Biochemist: What surface of the target does this binder cover?

Structural biologist: The target is methylmalonyl-CoA epimerase from Pseudomonadota. An 85-residue minibinder lays a loop and two helices across its strands, the end of a helix and a proline-rich tail. All structures and binding outcomes here are computed, not measured.

Biochemist: The target sequence is: MQICVVTRDLYRMLEQFTRIGVGPWRIYTFDQNTVRDQSFRGERRPHSHRLALAWSGTTFWEVIQPLHGDTIYTEWLERHGEGIQHVAQTCGALTFDERIREFGRRGYSVTQSGNFEGKVRFAYVDTEDTTGFAIELIDFPDGYDMPEPEEWYPAPPPK

The starting binder, our first reference, is: PFFNPFFGKPSAKMSPEEKIKYLEKMKRFNKQEAKERIAMLELLLKQGKIDEEEYKAFVANVLYQAKQIDKMLNEKIEELEKLLQ

Structure prediction before any mutation:
Amino acid sequence: MQICVVTRDLYRMLEQFTRIGVGPWRIYTFDQNTVRDQSFRGERRPHSHRLALAWSGTTFWEVIQPLHGDTIYTEWLERHGEGIQHVAQTCGALTFDERIREFGRRGYSVTQSGNFEGKVRFAYVDTEDTTGFAIELIDFPDGYDMPEPEEWYPAPPPK
Amino acid sequence: PFFNPFFGKPSAKMSPEEKIKYLEKMKRFNKQEAKERIAMLELLLKQGKIDEEEYKAFVANVLYQAKQIDKMLNEKIEELEKLLQ
Repeated sequence: MQICVVTRDLYRMLEQFTRIGVGPWRIYTFDQNTVRDQSFRGERRPHSHRLALAWSGTTFWEVIQPLHGDTIYTEWLERHGEGIQHVAQTCGALTFDERIREFGRRGYSVTQSGNFEGKVRFAYVDTEDTTGFAIELIDFPDGYDMPEPEEWYPAPPPK
Repeated sequence: PFFNPFFGKPSAKMSPEEKIKYLEKMKRFNKQEAKERIAMLELLLKQGKIDEEEYKAFVANVLYQAKQIDKMLNEKIEELEKLLQ
């Protein structure tokens, strides 16, 4: 289970999480060069953000700071400020497209989507008004390994 | 590499042997993540960002979580190994 907090100040938020024992953080930049087919509310638009990932037991924490372009993250920050913007899950027994259609039958639409490195499809559905957060669907290929991080916070772990 | 095996899932198409290999990868990830978390906590203690009581409590929780996860993974591996007999 991944839980994502959105913020306007990545390092301040990471400092708070490290103070309560969550970290170290792997940091990446997502943009039009790493995320193919970027879509936001039905339009193909480039956008970028920094994200940080940390493990705590069976929980996977994410912190996102938007950089450029309009996204569901910038919409959330305008409406609510910092906080938990989404919970992410994999597709389970259904395919990615079947999960999207299942949400569609219940009246939920995809608000944002992309394909990280052409290998990992993801989509957000508009569950905010009913559950209090968006749901992200992620379709990892079997055995997928995340790339090496650009940066660690607070510091790289020793070898 | 930094694949998080707890975020992925075993395929329904995996054989028992393939599932065991996946679970062994999860055990290695669990051990490595616990080491990384403790190294961060040591750094925070040295920097004065947490005190000794906080450090001891955080480390105890990291080790407890890692032990419980490893126990669960061993139980699942044992169940699958019985199917191969």

Each round makes substitutions in the reference, the best binder so far. Does F6I+A39I favour binding or disfavour it?

Structural biologist: The prediction disfavours it. Binder Ile6 in the loop and Ile39 in the first helix keep their predecessors' partners, target Trp55 and Pro158. However, binder Phe7 loses target Ala88 and Ile138, so the loop may fit less snugly.

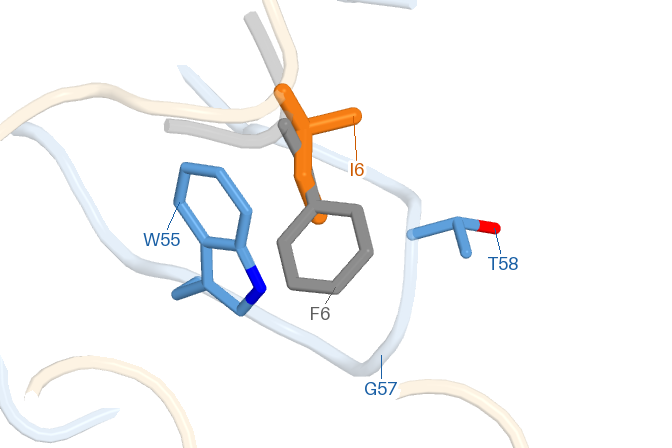
F6I near target Trp55, Gly57 and Thr58, with the old side chain gray, the new orange and the target blue. Here and below, any dashes link polar atoms that lie close in one sampled model; the discussion ignores those that don't recur across predictions.

Biochemist: Does K25Q+A39M reduce binding?

Structural biologist: Yes, it is predicted to. In the binder's first helix, neutral Gln25 gives up lysine's salt bridge to target Asp145, while Met39 just keeps target Pro158. The lost charge pair may matter, but it isn't tested alone.

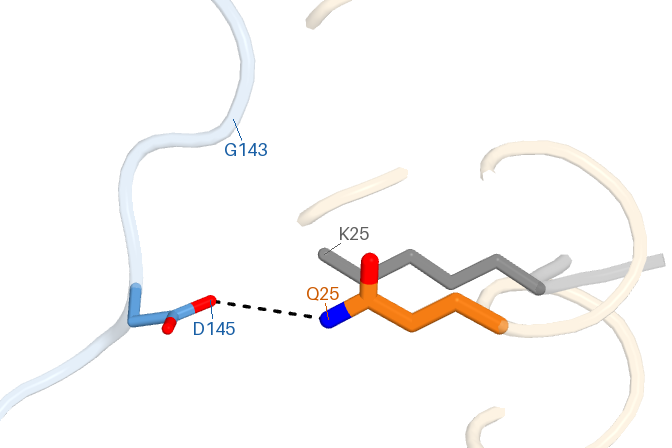
K25Q near target Gly143 and Asp145.

Biochemist: Characterise the outcome of F6L+E33F.

Structural biologist: Predicted binding is about unchanged. Binder Leu6 only grazes target Trp55. In the first helix, Phe33 still lies against Trp55 but cannot form glutamate's salt bridge to target Arg26. Other packing is lost too, so the contacts don't explain the tolerance.

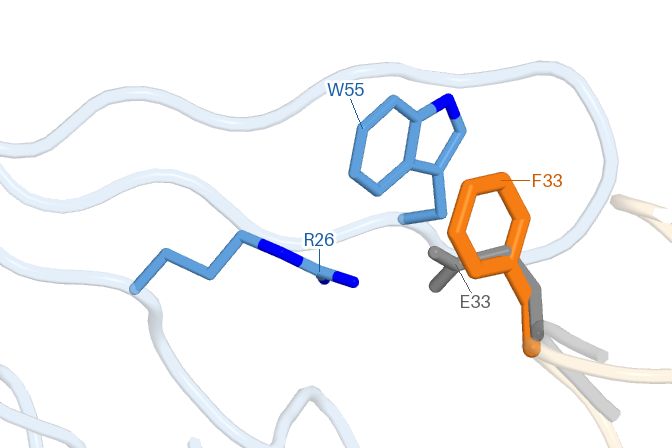
E33F near target Arg26 and Trp55.

Biochemist: Is N4M+F7Y favourable or unfavourable?

Structural biologist: Favourable in the model, and it becomes the reference. Binder Asn4 touched target Trp55 and Phe60; Met4 also reaches Phe140 and Met146, a hydrophobic group suited to its flexible, nonpolar chain. Binder residue 7 leaves target Gln2, Ala88, Ile138 and Phe140 for Thr58. New backbone hydrogen bonds join binder Met4 to target Tyr144 and binder Phe2 to target Met146. The reseated loop probably outweighs the loss of binder Lys25's salt bridge, though neither substitution can take sole credit.

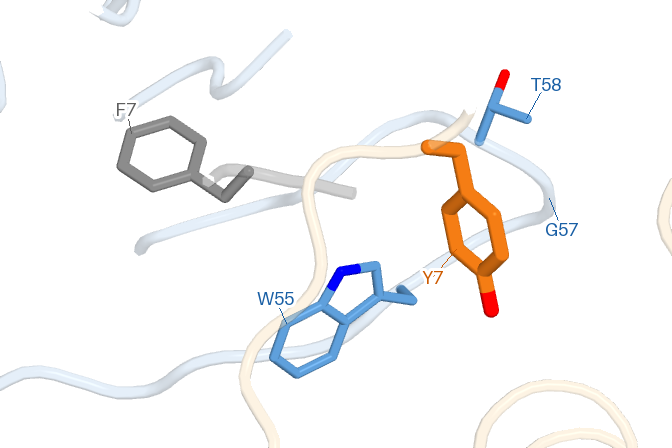
F7Y near target Trp55, Gly57 and Thr58, with the old binder laid onto the new pose.

Biochemist: Does R37K+I50V weaken binding?

Structural biologist: No, predicted binding holds. In the first helix, binder Arg37 touched target Ser56 and hydrogen-bonded to the Gly21 backbone; Lys37 bonds to the Gly23 and Trp55 backbones instead, plausibly an even trade. Binder loop residue 50 skims target Arg19 either way.

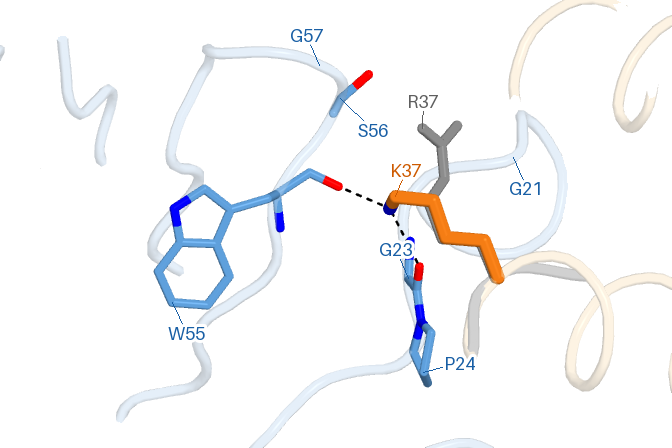
R37K near target Gly21, Gly23, Trp55 and Ser56.

Biochemist: How would you characterise M4N+E36K?

Structural biologist: Little change in predicted binding, although the pose shifts. Binder Asn4 loses target Phe140, Met146 and the Tyr144 backbone bond. In the first helix, Lys36 replaces a salt bridge to target Arg26 with a like-charge encounter, but adds target Trp152 to Pro24 and Pro157. That packing, and a new bond from binder Tyr7 to the target's Ala88 backbone, may compensate.

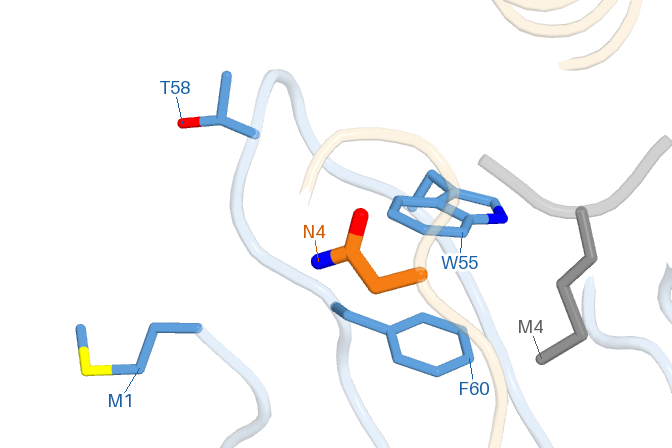
M4N near target Trp55 and Phe60, with the old binder laid onto the new pose.

Biochemist: Does P1N+Y22S help or hinder binding?

Structural biologist: It is predicted to hinder. Binder Asn1 keeps proline's contact with target Asp145 and gains a backbone hydrogen bond to Glu148. But small Ser22 in the first helix loses tyrosine's contact with target Gly143, and binder Phe6 leaves target Phe60 and Thr90. The tyrosine may help brace the loop.

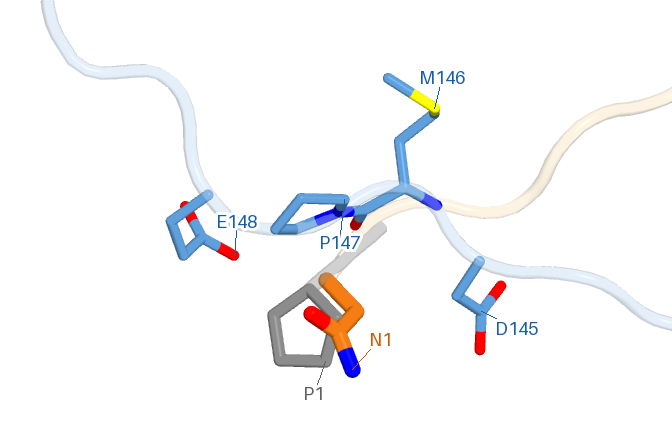
P1N near target Asp145 and Glu148.

Biochemist: Does F2Y+M40Q reduce binding?

Structural biologist: Yes, predicted binding falls sharply, and the binder can't be placed reliably. Binder Phe2 lay against target Arg26, Trp55 and Met146. Met40, in the first helix, covered target Thr18, Gly21 through Pro24, and Pro154. Both replacements add polar groups that may be costly to bury.

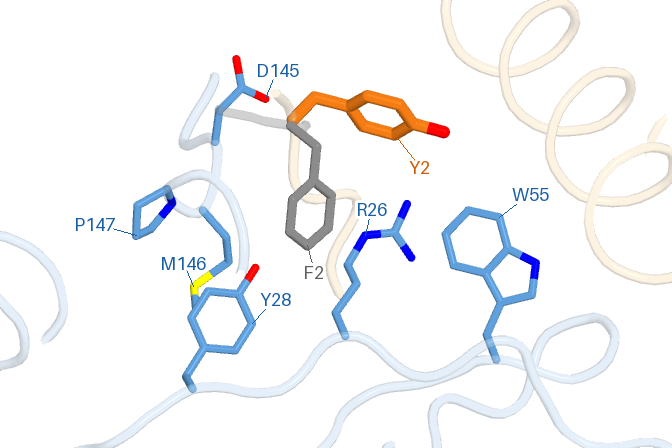
F2Y near target Arg26, Trp55 and Met146.

Biochemist: Characterise the outcome of Y22D+R37W.

Structural biologist: Severely impaired binding is predicted. Binder Asp22 loses target Gly143. Trp37 keeps the bond to the target's Gly21 backbone and spreads over Gly21 through Pro24, but the pose shifts and binder Phe2 loses its backbone bond. The bulky ring may intrude on Met40's patch, or aspartate may suit the nearby acidic target loop poorly.

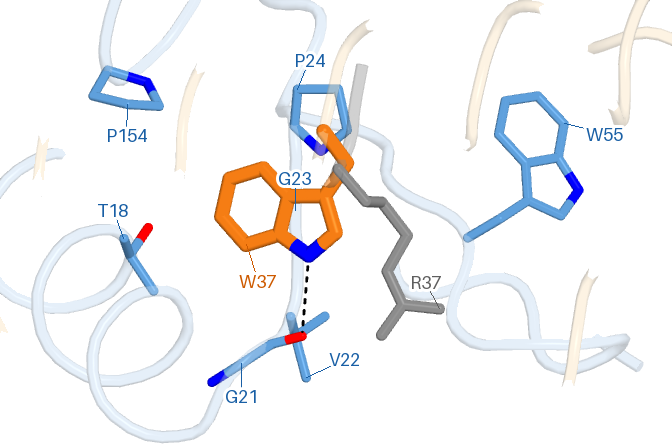
R37W near target Gly21, Val22, Gly23 and Pro24.

Biochemist: Does E36Y+R37Q favour binding or disfavour it?

Structural biologist: The prediction favours it, making it the reference. Binder Tyr36 gives up the salt bridge to target Arg26 but adds Trp152 to Pro24 and Pro157; aromatic rings stack well on prolines. Binder Gln37 hydrogen-bonds to the target backbone at Trp55 instead of Gly21, and binder Phe3 gains a backbone bond to target Asp145. The substitutions' separate contributions are unknown.

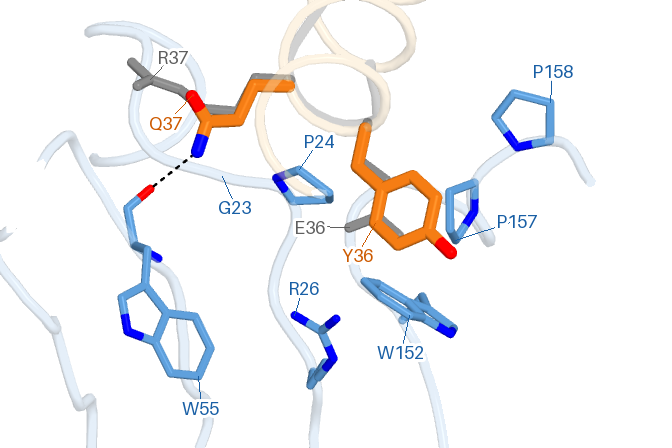
E36Y+R37Q near target Pro24, Arg26, Trp55, Trp152 and Pro157.

Biochemist: Does P1K+E42D lower binding?

Structural biologist: No, modelled binding holds. Binder Lys1 keeps target Asp145, adds Met146 and gains a backbone bond to Glu148, perhaps offset by repulsion from target Lys119 and the loss of binder Phe3's bond. Binder residue 42, in the first helix, has no lasting contact either way.

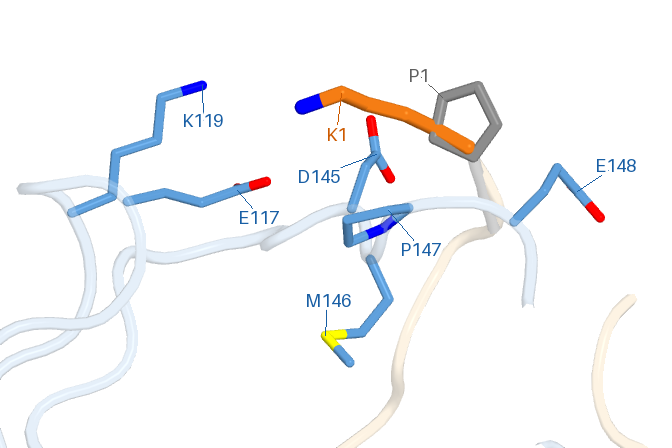
P1K near target Lys119, Asp145, Met146 and Glu148.

Biochemist: How does M14I+M40L fare?

Structural biologist: Predicted binding is impaired. Binder loop residue 14 still touches target Asp142, but Leu40 loses target Gly21 and Val22. The pose shifts, and binder Phe2 and Phe3 lose their backbone bonds. Branched leucine may not follow this surface as methionine does.

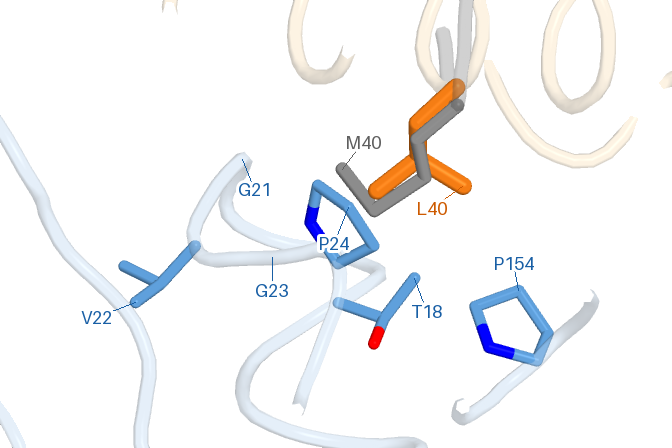
M40L near target Thr18, Gly21, Val22, Pro24 and Pro154.

Biochemist: Is L44K+I50H favourable or unfavourable?

Structural biologist: Strongly unfavourable in the prediction, with no dependable pose. Binder Leu44, in the first helix, and Ile50 only brushed target Thr18 and Arg19, so direct contacts explain little. Polar replacements might disturb the binder's own packing.

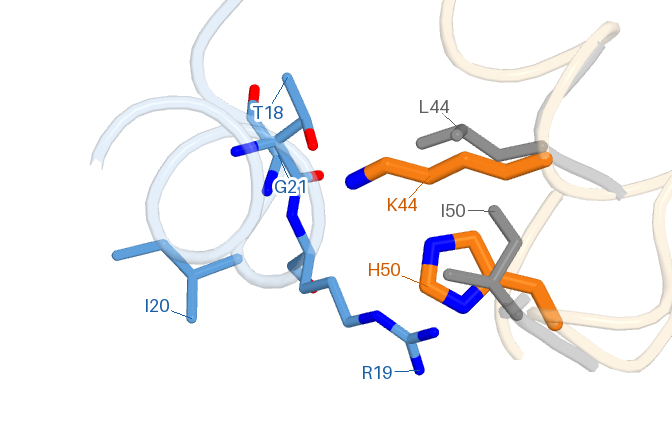
L44K+I50H near target Thr18 and Arg19, laid onto the earlier pose.

Biochemist: Does F2L+Y36T reduce binding?

Structural biologist: Yes, by prediction. The pose shifts, and binder Leu2 exchanges target Arg26, Trp55 and Met146, backbone bond included, for Phe140. Short Thr36 keeps the target prolines but misses Trp152. Both sites may need a larger side chain.

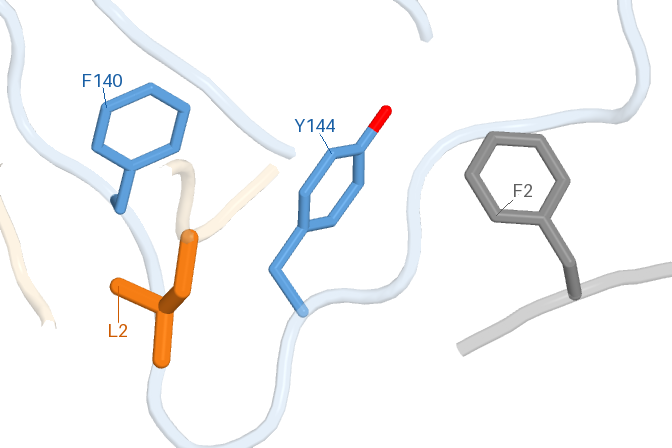
F2L near target Phe140 and Tyr144, with the old binder laid onto the new pose.

Biochemist: Characterise the outcome of M40K+L41V.

Structural biologist: Predicted binding is greatly impaired, and no convincing placement emerges. Binder Leu41 only grazed target Gly21, whereas Met40 covered the largely nonpolar patch around target Pro24. Putting lysine's charge there is the likelier problem.

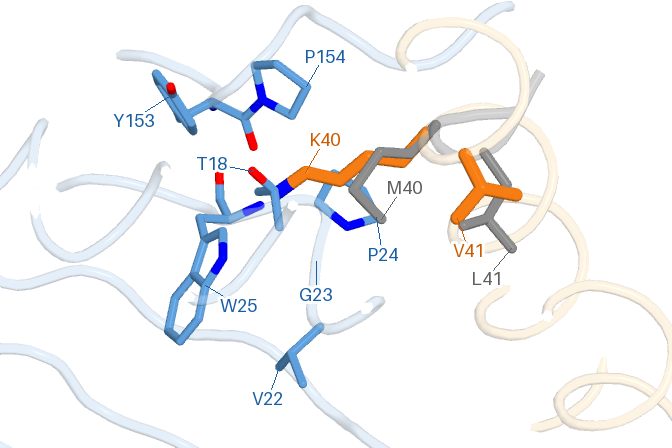
M40K+L41V near target Thr18, Val22, Pro24 and Pro154, laid onto the earlier pose.

Biochemist: Does F29W+A39W favour binding or disfavour it?

Structural biologist: Neither, the model suggests. In the binder's first helix, Trp29 keeps target Trp55, and Trp39 extends alanine's Pro158 contact across target Ala155 through Pro158. Binder Phe6 meanwhile loses target Gln2, Phe60 and Thr90, perhaps cancelling the gain.

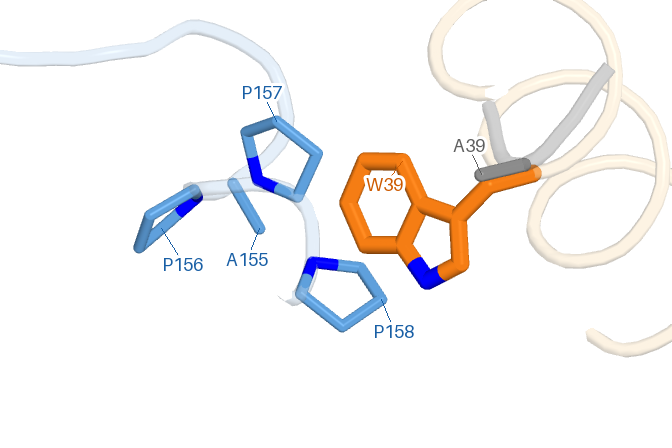
A39W near target Ala155, Pro156, Pro157 and Pro158.

Biochemist: Does K25V+E33V weaken binding?

Structural biologist: Yes, predicted binding drops steeply, leaving the pose uncertain. Binder Lys25 only brushed target Gly143 and Asp145, while Glu33 paired with target Arg26. Losing that pair was tolerated with Phe33, on an earlier reference, so valine's poor helix-forming tendency may contribute.

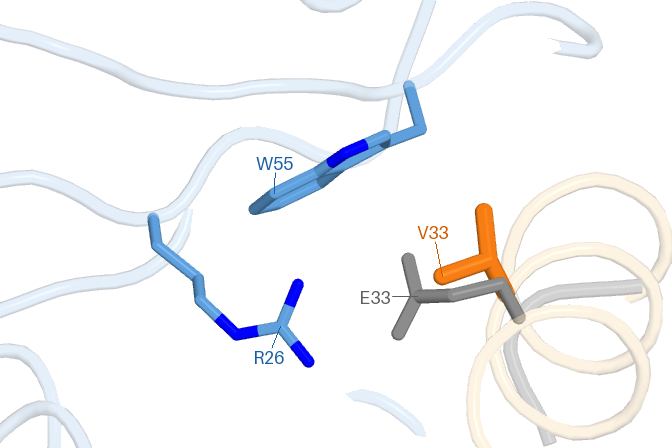
E33V near target Arg26 and Trp55, laid onto the earlier pose.

Biochemist: Which design is best overall?

Structural biologist: The one carrying N4M+F7Y+E36Y+R37Q, predicted to bind far better than the start: PFFMPFYGKPSAKMSPEEKIKYLEKMKRFNKQEAKYQIAMLELLLKQGKIDEEEYKAFVANVLYQAKQIDKMLNEKIEELEKLLQ

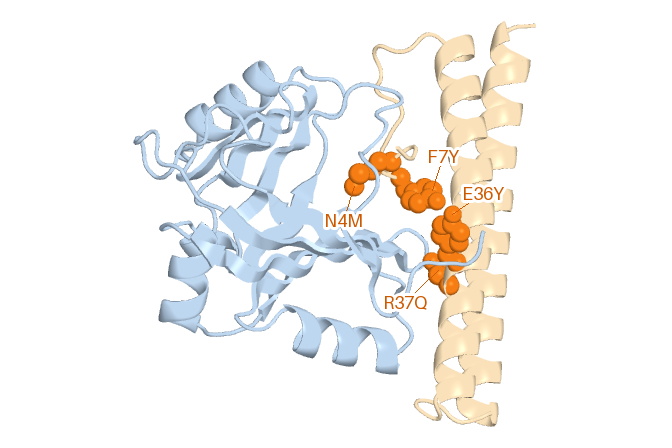
The final complex, with the target pale blue, the binder pale orange and side chains that differ from the start as orange spheres.

Biochemist: So what does this target want from a binder?

Structural biologist: The predictions favour a hydrophobic binder loop, with Phe2, Met4, Phe6 and Tyr7 covering the region around target Trp55, Phe60 and Phe140, and backbone bonds to target Tyr144 through Met146. On the first helix, they favour flexible, nonpolar Met40 over target Gly21 through Pro24, aromatic Tyr36 against target Trp152 and the prolines, and a slim hydrogen-bond donor such as Gln37. Binder Phe58, Gln65 and Ile69 add second-helix contacts but go untested.

Extra bulk at binder position 39 brings no predicted gain. Since substitutions come in pairs, the cautions are tentative: avoid polar or branched residues at binder position 40, tryptophan at 37, replacing Phe2 or Tyr22, valines at 25 and 33, and polar residues at 44 and 50.